# Editing a minibinder against a YlxR domain-containing protein

The target is a YlxR domain-containing protein from Microbacteriaceae.

Target sequence: MIAAGQHECQLVGRPRGECKMEPVRTCIGCRMRADRSSLLRVVARDSELVVDEMASLPGRGAWLHPTVACCEQALKRRAFGRALRVSSALDTQTLENRLNG

Starting binder sequence: QSFQQALLELLEEEPYAGLVNAYFELFDYMMPIYDDDPEAQAADAAEWAALSPAQRARMMREYRRLRRRLQRIIRRRQ

Predicted starting complex, target first:
């Protein structure tokens, strides 16, 4: 008999990106969910907030829309320290330079 | 105007900044930041699991209380 609990991918029956469940993350600035490909990854290294352009650096990361607005919101809330589990002040100059251009 | 956008505007005002920051402190802790790193995901799950059910309930209660209070402030200002 038909097993209950089929999820959307199985019911659709077609190969698409939805069946692979496109990775989504929450922007630490605006708190909106977005495709990982549209977000910038940052990590903490030696009390510095480092931009992980290739999303390949090891360790805990945070995700952010690459806009000044989202960066400023996260900075105002001091959200990077909480998300990255660091208690020390983070030098954010590299991230700010990356976004301001 | 979304609730989160209104909160960010309140953050710029001294009488509300502390309240908004308290809300975001709970929100950031309770809303998982999903990362591809399995070690970071496991650490987040372990932190949540290490809380007792009473601690989680207290955090949920404080989160809802702050949210309602901020919602009232925002409505009054519209």
């Amino acid at each position: 008999m038909i097993a209950a609990g089929q999820h959307e991918c199985q019911l659709v029956g077609r190969p698409r990106g939805e069946c692979k469940m496109e990775p989504v993350r929450t922007c630490i600035g605006c708190r909106m969910r977005a495709d990982r490909s549209s977000l910038l990854r940052v990590v903490a290294r030696d009390s510095e907030l480092v931009v992980d352009e290739m999303a390949s650096l090891p360790g805990r990361g945070a995700w952010l829309h690459p806009t000044v607005a989202c960066c400023e919101q996260a900075l105002k809330r001091r959200a990077f320290g909480r998300a990255l589990r660091v208690s020390s002040a983070l030098d954010t100059q590299t991230l700010e330079n990356r976004l301001n251009g | 105007q979304s609730f989160q956008q209104a909160l960010l505007e309140l953050l710029e005002e001294e009488p509300y900044a502390g309240l908004v920051n308290a809300y975001f402190e709970l929100f950031d802790y309770m809303m998982p930041i999903y990362d591809d790193d399995p070690e970071a995901q496991a650490a987040d799950a372990a932190e949540w699991a290490a809380l007792s059910p009473a601690q989680r309930a207290r955090m949920m209660r404080e989160y809802r209380r702050l949210r309602r209070r901020l919602q009232r402030i925002i409505r009054r200002r519209q």

All structures and binding changes here are computed predictions, not laboratory measurements.

## p.Gln4Phe and p.Met31Gln

Problem: Binder Gln4, in helix 1, rests against target Arg31, while the binder's loop residue Met31 has no steady partner. How does this variant compare with the starting design in predicted affinity?

Solution: It outperforms the start and becomes the running best. Phe4 contacts target Cys30, Arg31 and Arg77, while Gln31 grazes target Arg31. Binder Asp28 gains a salt bridge to target Arg77, and binder Phe24 leaves target Arg31. The new ring probably suits the flat arginine groups, though neither edit is tested alone.

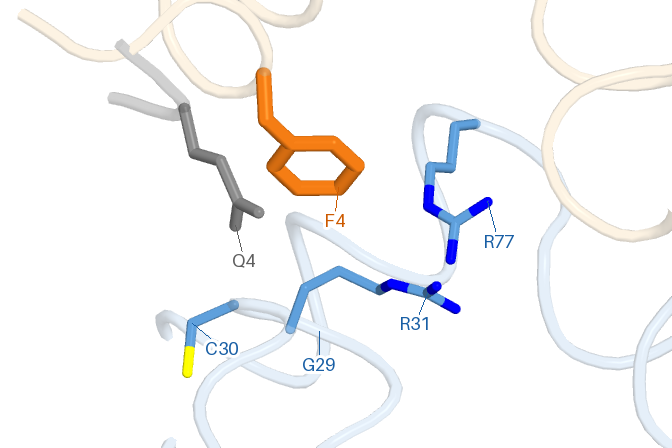
The p.Gln4Phe edit, with the old side chain gray, the new one orange and target Gly29, Cys30, Arg31 and Arg77 blue. These views use one predicted model apiece and draw its polar contacts as dashes; the text follows the consensus of the predictions, so the two can differ.

## p.Phe4Leu, p.Gln5Met and p.Pro32Asn

Problem: Binder Phe4 contacts target Cys30, Arg31 and Arg77. Its neighbor Gln5 brushes target Gln73, and the binder's loop residue Pro32 has no steady partner. Is predicted binding tightened or loosened?

Solution: Greatly loosened, by the look of it, with no reliable placement of the binder. Leucine may be a poor substitute for a broad ring.

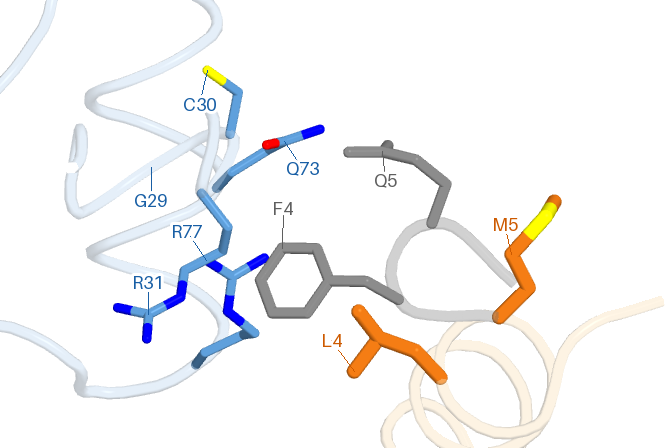
The p.Phe4Leu and p.Gln5Met edits, with target Cys30, Arg31, Gln73 and Arg77.

## p.Phe4Met, p.Pro32Ala and p.Tyr34Gln

Problem: Binder Phe4 covers target Cys30, Arg31 and Arg77, whereas binder loop residues Pro32 and Tyr34 lack lasting contacts. Is this variant expected to hold on as well as before?

Solution: No, far less well, and its position is uncertain. Flexible methionine may not replace the ring, but the loop edits could also contribute.

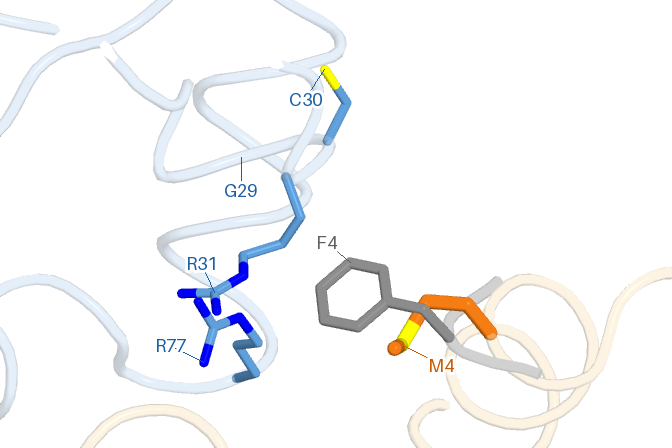
The p.Phe4Met edit overlaid on the earlier pose, with target Cys30, Arg31 and Arg77.

## p.Phe4Asp, p.Phe24Gln and p.Met30Phe

Problem: Binder Phe4 shares target Arg77 with Phe24 of binder helix 2. Met30, in that same helix, has no steady partner. How does predicted affinity compare with the running best?

Solution: It falls far short, with no dependable bound arrangement. Aspartate complements arginine's charge, but that apparently cannot offset removing two contacting rings.

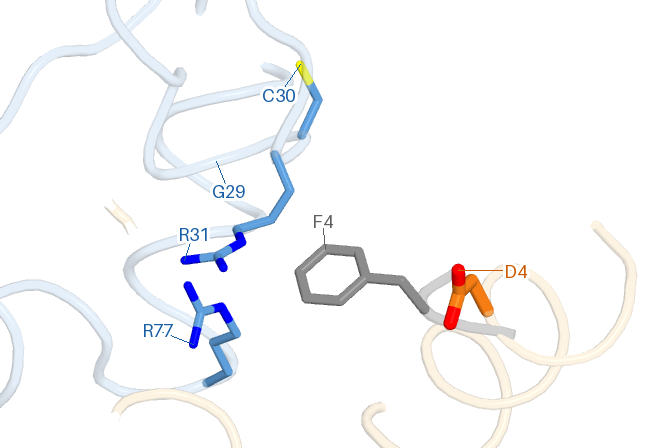
The p.Phe4Asp edit overlaid on the earlier pose, with target Cys30, Arg31 and Arg77.

## p.Phe24Ala and p.Glu47Tyr

Problem: Binder Phe24 leans on target Arg77, and Glu47, in binder helix 3, forms a salt bridge with target Arg85. Do these edits tighten or loosen modelled binding?

Solution: They loosen it sharply, leaving the contacts unresolved. Losing both a packing surface and a charge pair is a plausible cause.

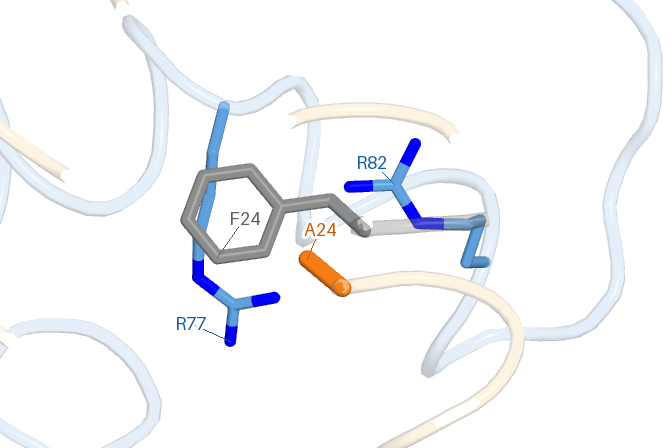
The p.Phe24Ala edit overlaid on the earlier pose, with target Arg77 and Arg82.

## p.Gln5Arg and p.Asp35Glu

Problem: Binder Gln5 grazes target Gln73. Asp35, in the binder's loop, touches target Arg25 and hydrogen-bonds to target Thr26. Is the predicted hold as good as before?

Solution: No, it is weaker, and no clear placement emerges. Glutamate may be too long for those hydrogen bonds, or the arginine-rich target may repel the added arginine.

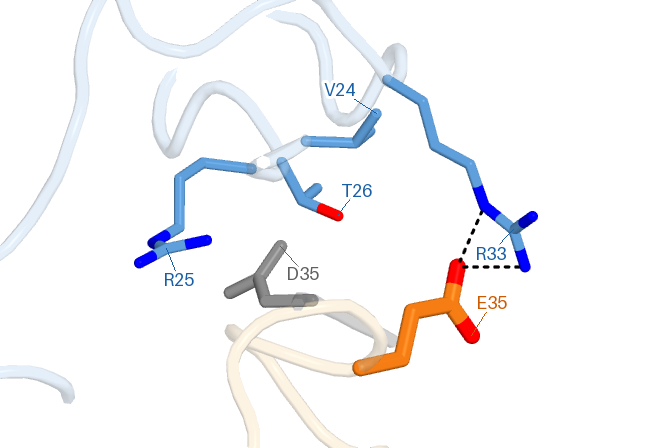
The p.Asp35Glu edit, with target Val24, Arg25, Thr26 and Arg33.

## p.Phe24Lys, p.Glu25Val and p.Phe27Glu

Problem: In binder helix 2, Phe24, Glu25 and Phe27 meet target Arg77, Arg82 and Arg31, respectively. How does computed affinity compare with the running best?

Solution: It falls far below, without a trustworthy pose. Two rings disappear, and lysine probably brings unwelcome positive charge near target Arg77.

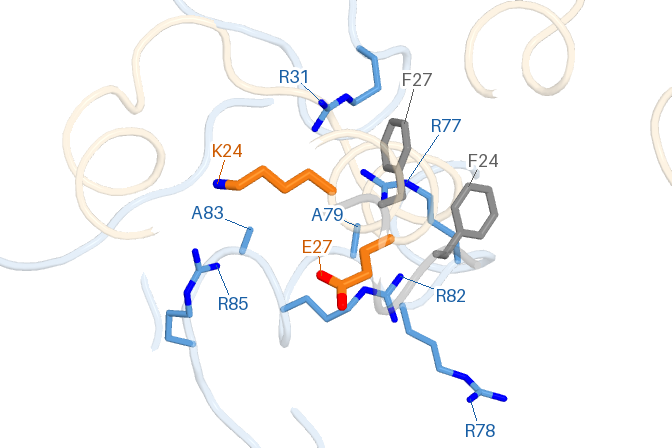
The p.Phe24Lys and p.Phe27Glu edits overlaid on the earlier pose, with target Arg31, Arg77 and Arg82.

## p.Tyr34Thr and p.Glu47Thr

Problem: Binder Tyr34 has no lasting contact, while binder Glu47 pairs with target Arg85. Is predicted binding tightened or loosened?

Solution: Much loosened, it seems, and the binder finds no settled position. Short, neutral threonine cannot keep the salt bridge, which may explain part of the loss.

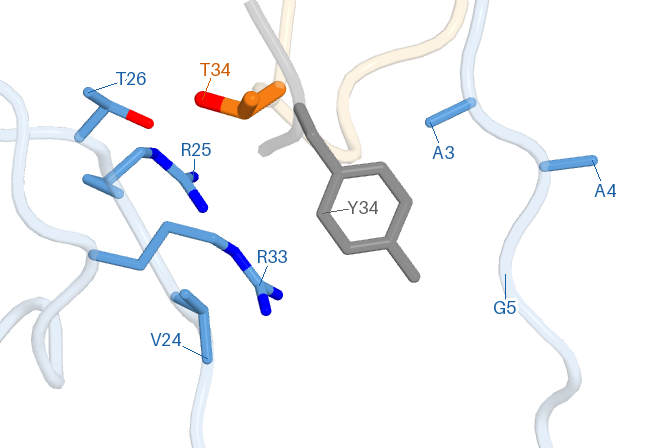
The p.Tyr34Thr edit overlaid on the earlier pose, with target Val24, Arg25, Thr26 and Arg33.

## p.Asp35Ala and p.Asp44His

Problem: Binder Asp35 hydrogen-bonds to target Thr26, and Asp44, in binder helix 3, bridges target Arg60 and Arg85. Is this variant expected to hold on equally well?

Solution: No, far less well, with an uncertain interface. Removing two carboxylates likely costs both hydrogen bonds and charge attraction.

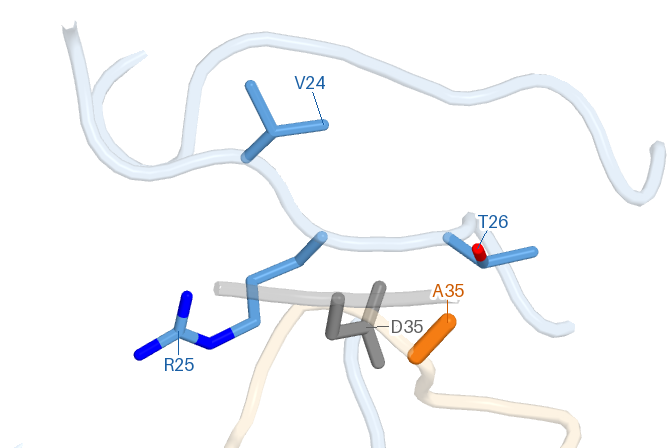
The p.Asp35Ala edit overlaid on the earlier pose, with target Val24, Arg25 and Thr26.

## p.Glu12Met and p.Pro32Thr

Problem: Glu12, in binder helix 1, forms a salt bridge with target Lys76. Binder Pro32 has no steady partner. How does predicted affinity compare with the running best?

Solution: It falls far short, and the docking is unreliable. Methionine cannot pair with lysine's charge, and losing proline may slacken the loop.

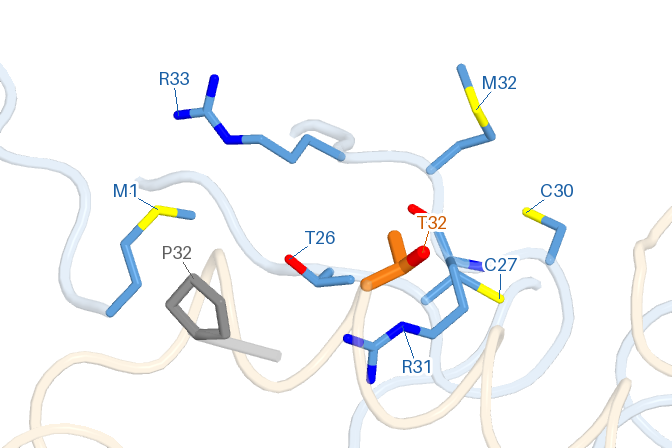
The p.Pro32Thr edit overlaid on the earlier pose, with target Thr26, Cys30, Arg31 and Arg33.

## p.Leu11Val and p.Glu25Ala

Problem: Leu11, in binder helix 1, lies against target Lys76 and Arg77, and binder Glu25 against target Arg82. Is modelled binding tightened or loosened?

Solution: Loosened, by the look of it. Val11 only skims target Lys76, Ala25 hardly reaches target Arg82, and binder Asp35 loses its packing against target Arg25. The shorter side chains probably lack the necessary reach.

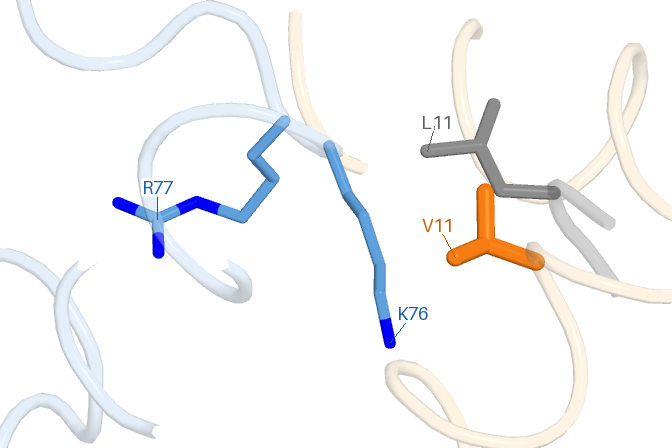
The p.Leu11Val edit, with target Lys76 and Arg77.

## p.Tyr34Thr and p.Ala43Gln

Problem: Binder Tyr34 lacks a steady partner, and Ala43, in binder helix 3, just brushes target Arg60. Is the predicted hold as good as before?

Solution: No, it is far weaker, with no dependable placement. The old contacts do not explain this drop.

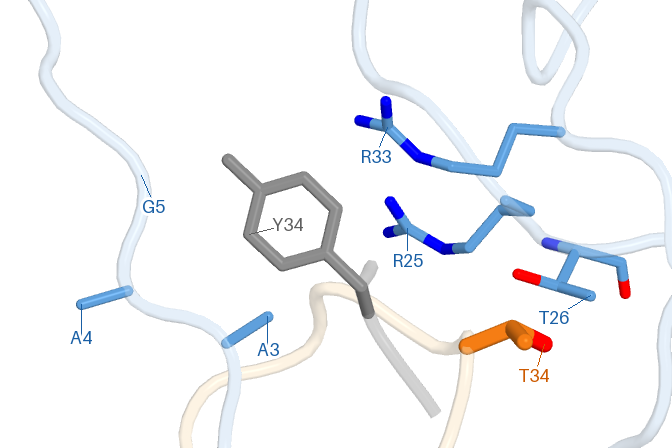
The p.Tyr34Thr edit overlaid on the earlier pose, with target Arg25, Thr26 and Arg33.

## p.Phe24Tyr, p.Phe27Tyr and p.Glu47Tyr

Problem: Binder Phe24 and Phe27 rest on target Arg77 and Arg31, respectively, while binder Glu47 pairs with target Arg85. How does computed affinity compare with the running best?

Solution: It falls far short, leaving the interface undefined. Both rings survive, so the added hydroxyls or the lost salt bridge may be responsible.

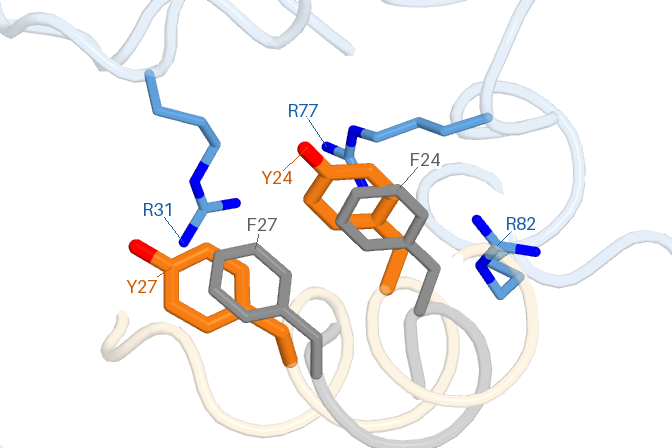
The p.Phe24Tyr and p.Phe27Tyr edits overlaid on the earlier pose, with target Arg31, Arg77 and Arg82.

## p.Phe27Met and p.Ala43Glu

Problem: Binder Phe27 lies against target Arg31, and binder Ala43 scarcely reaches target Arg60. Is predicted binding tightened or loosened?

Solution: Tightened, by the look of it, and both edits enter the running best. Met27 keeps the contact with target Arg31, while Glu43 forms a salt bridge with target Arg60. That charge pair plausibly helps, though the two edits' effects cannot be separated.

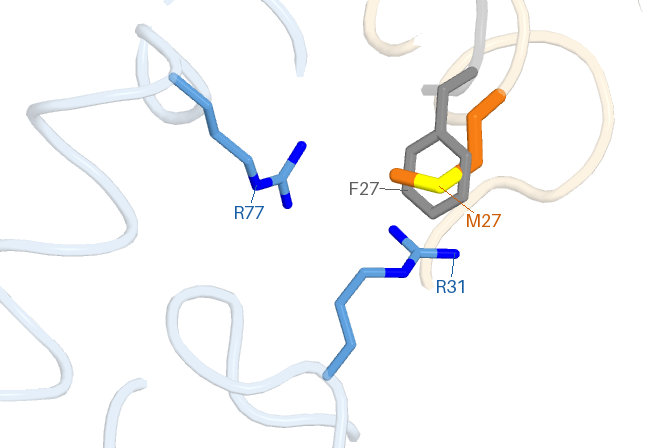
The p.Phe27Met edit, with target Arg31 and Arg77.

## p.Gln31Met, p.Asp37Ser and p.Glu39Ala

Problem: Binder Gln31 now makes a backbone hydrogen bond to target Arg31. The binder's Asp37 (loop) and Glu39 (helix 3) have no steady partners. Is this variant expected to hold on as well as before?

Solution: Yes, and even better, so it becomes the running best. The restored Met31 grazes target Arg31, while Ser37 and Ala39 make no lasting contacts. Binder Tyr34 gains packing against target Thr26 and Arg31, and binder Asp35 against target Arg60. The benefit may be indirect, through a better-seated loop.

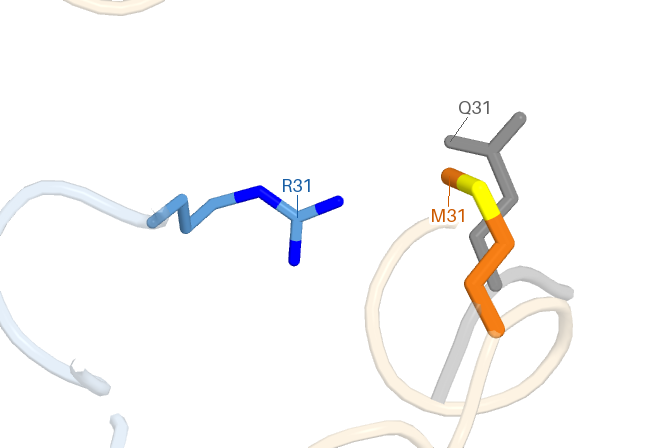
The p.Gln31Met edit, with target Arg31.

## p.Glu25Asn, p.Tyr34Trp and p.Asp36Ser

Problem: Binder Tyr34 now nestles among target Thr26, Ile28, Arg31 and Ala83, hydrogen-bonding to target Arg31 and Arg77. Binder Glu25 and Asp36 touch target Arg82 and Arg25, respectively. How does predicted affinity compare with the running best?

Solution: It falls far short, with no reliable pose. Tryptophan is bulkier and lacks tyrosine's hydroxyl, so it may fit poorly, and two negative charges also disappear.

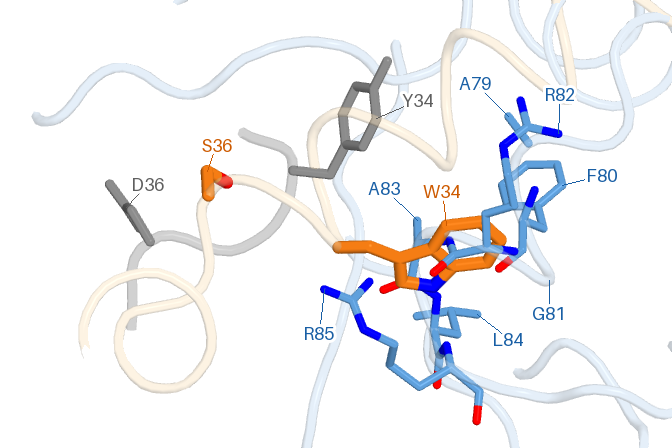
The p.Tyr34Trp and p.Asp36Ser edits overlaid on the earlier pose, with target Arg82, Ala83 and Arg85.

## p.Leu8Phe and p.Glu43Val

Problem: Leu8, in binder helix 1, touches target Gln73, and binder Glu43 pairs with target Arg60. Is modelled binding tightened or loosened?

Solution: Greatly loosened, it seems, and the new contacts are uncertain. Valine cannot form the salt bridge, and phenylalanine may crowd the target's helix.

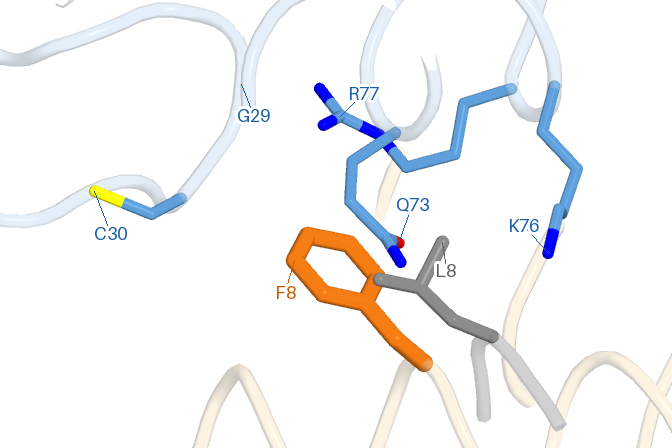
The p.Leu8Phe edit, with target Gln73, Lys76 and Arg77.

## What this target wants from a binder

The overall best carries p.Gln4Phe, p.Phe27Met, p.Asp37Ser, p.Glu39Ala and p.Ala43Glu. It is predicted to bind far better than the start, with a confidently modelled interface.

Final binder sequence: QSFFQALLELLEEEPYAGLVNAYFELMDYMMPIYDDSPAAQAEDAAEWAALSPAQRARMMREYRRLRRRLQRIIRRRQ

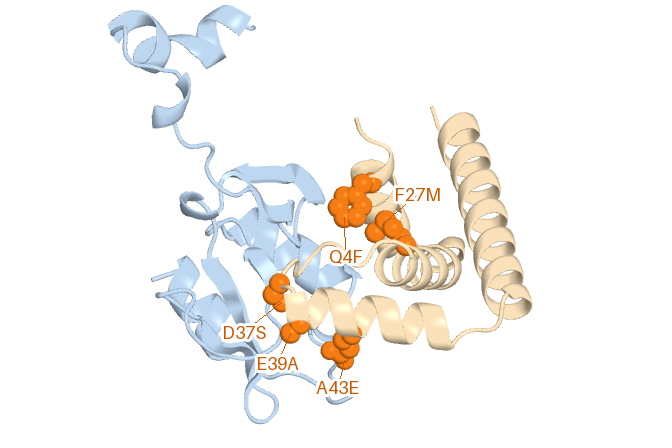
The final complex, with the target pale blue, the binder pale orange and side chains that differ from the start as orange spheres.

The predictions favor acidic side chains placed directly opposite the target's positive charges. Binder Glu12 pairs with target Lys76, and binder Asp28 with target Arg31, Arg77 and Arg82. Binder Glu43, Asp44 and Glu47 together engage target Arg60 and Arg85. The unpartnered acids at binder positions 37 and 39 appear dispensable.

They also favor nonpolar packing against the target's long side chains: on the binder, phenylalanine at 4 and 24, leucine at 8 and 11, and methionine or phenylalanine at 27. In the binder's loop, Tyr34 supplies a ring and hydrogen bonds, while Asp35 and Asp36 lie against target arginines.

The predictions discourage removing paired acids, shortening contacting side chains, and replacing binder Phe4, Phe24, Pro32 or Tyr34. Because every variant combines edits, each single-position preference remains an inference.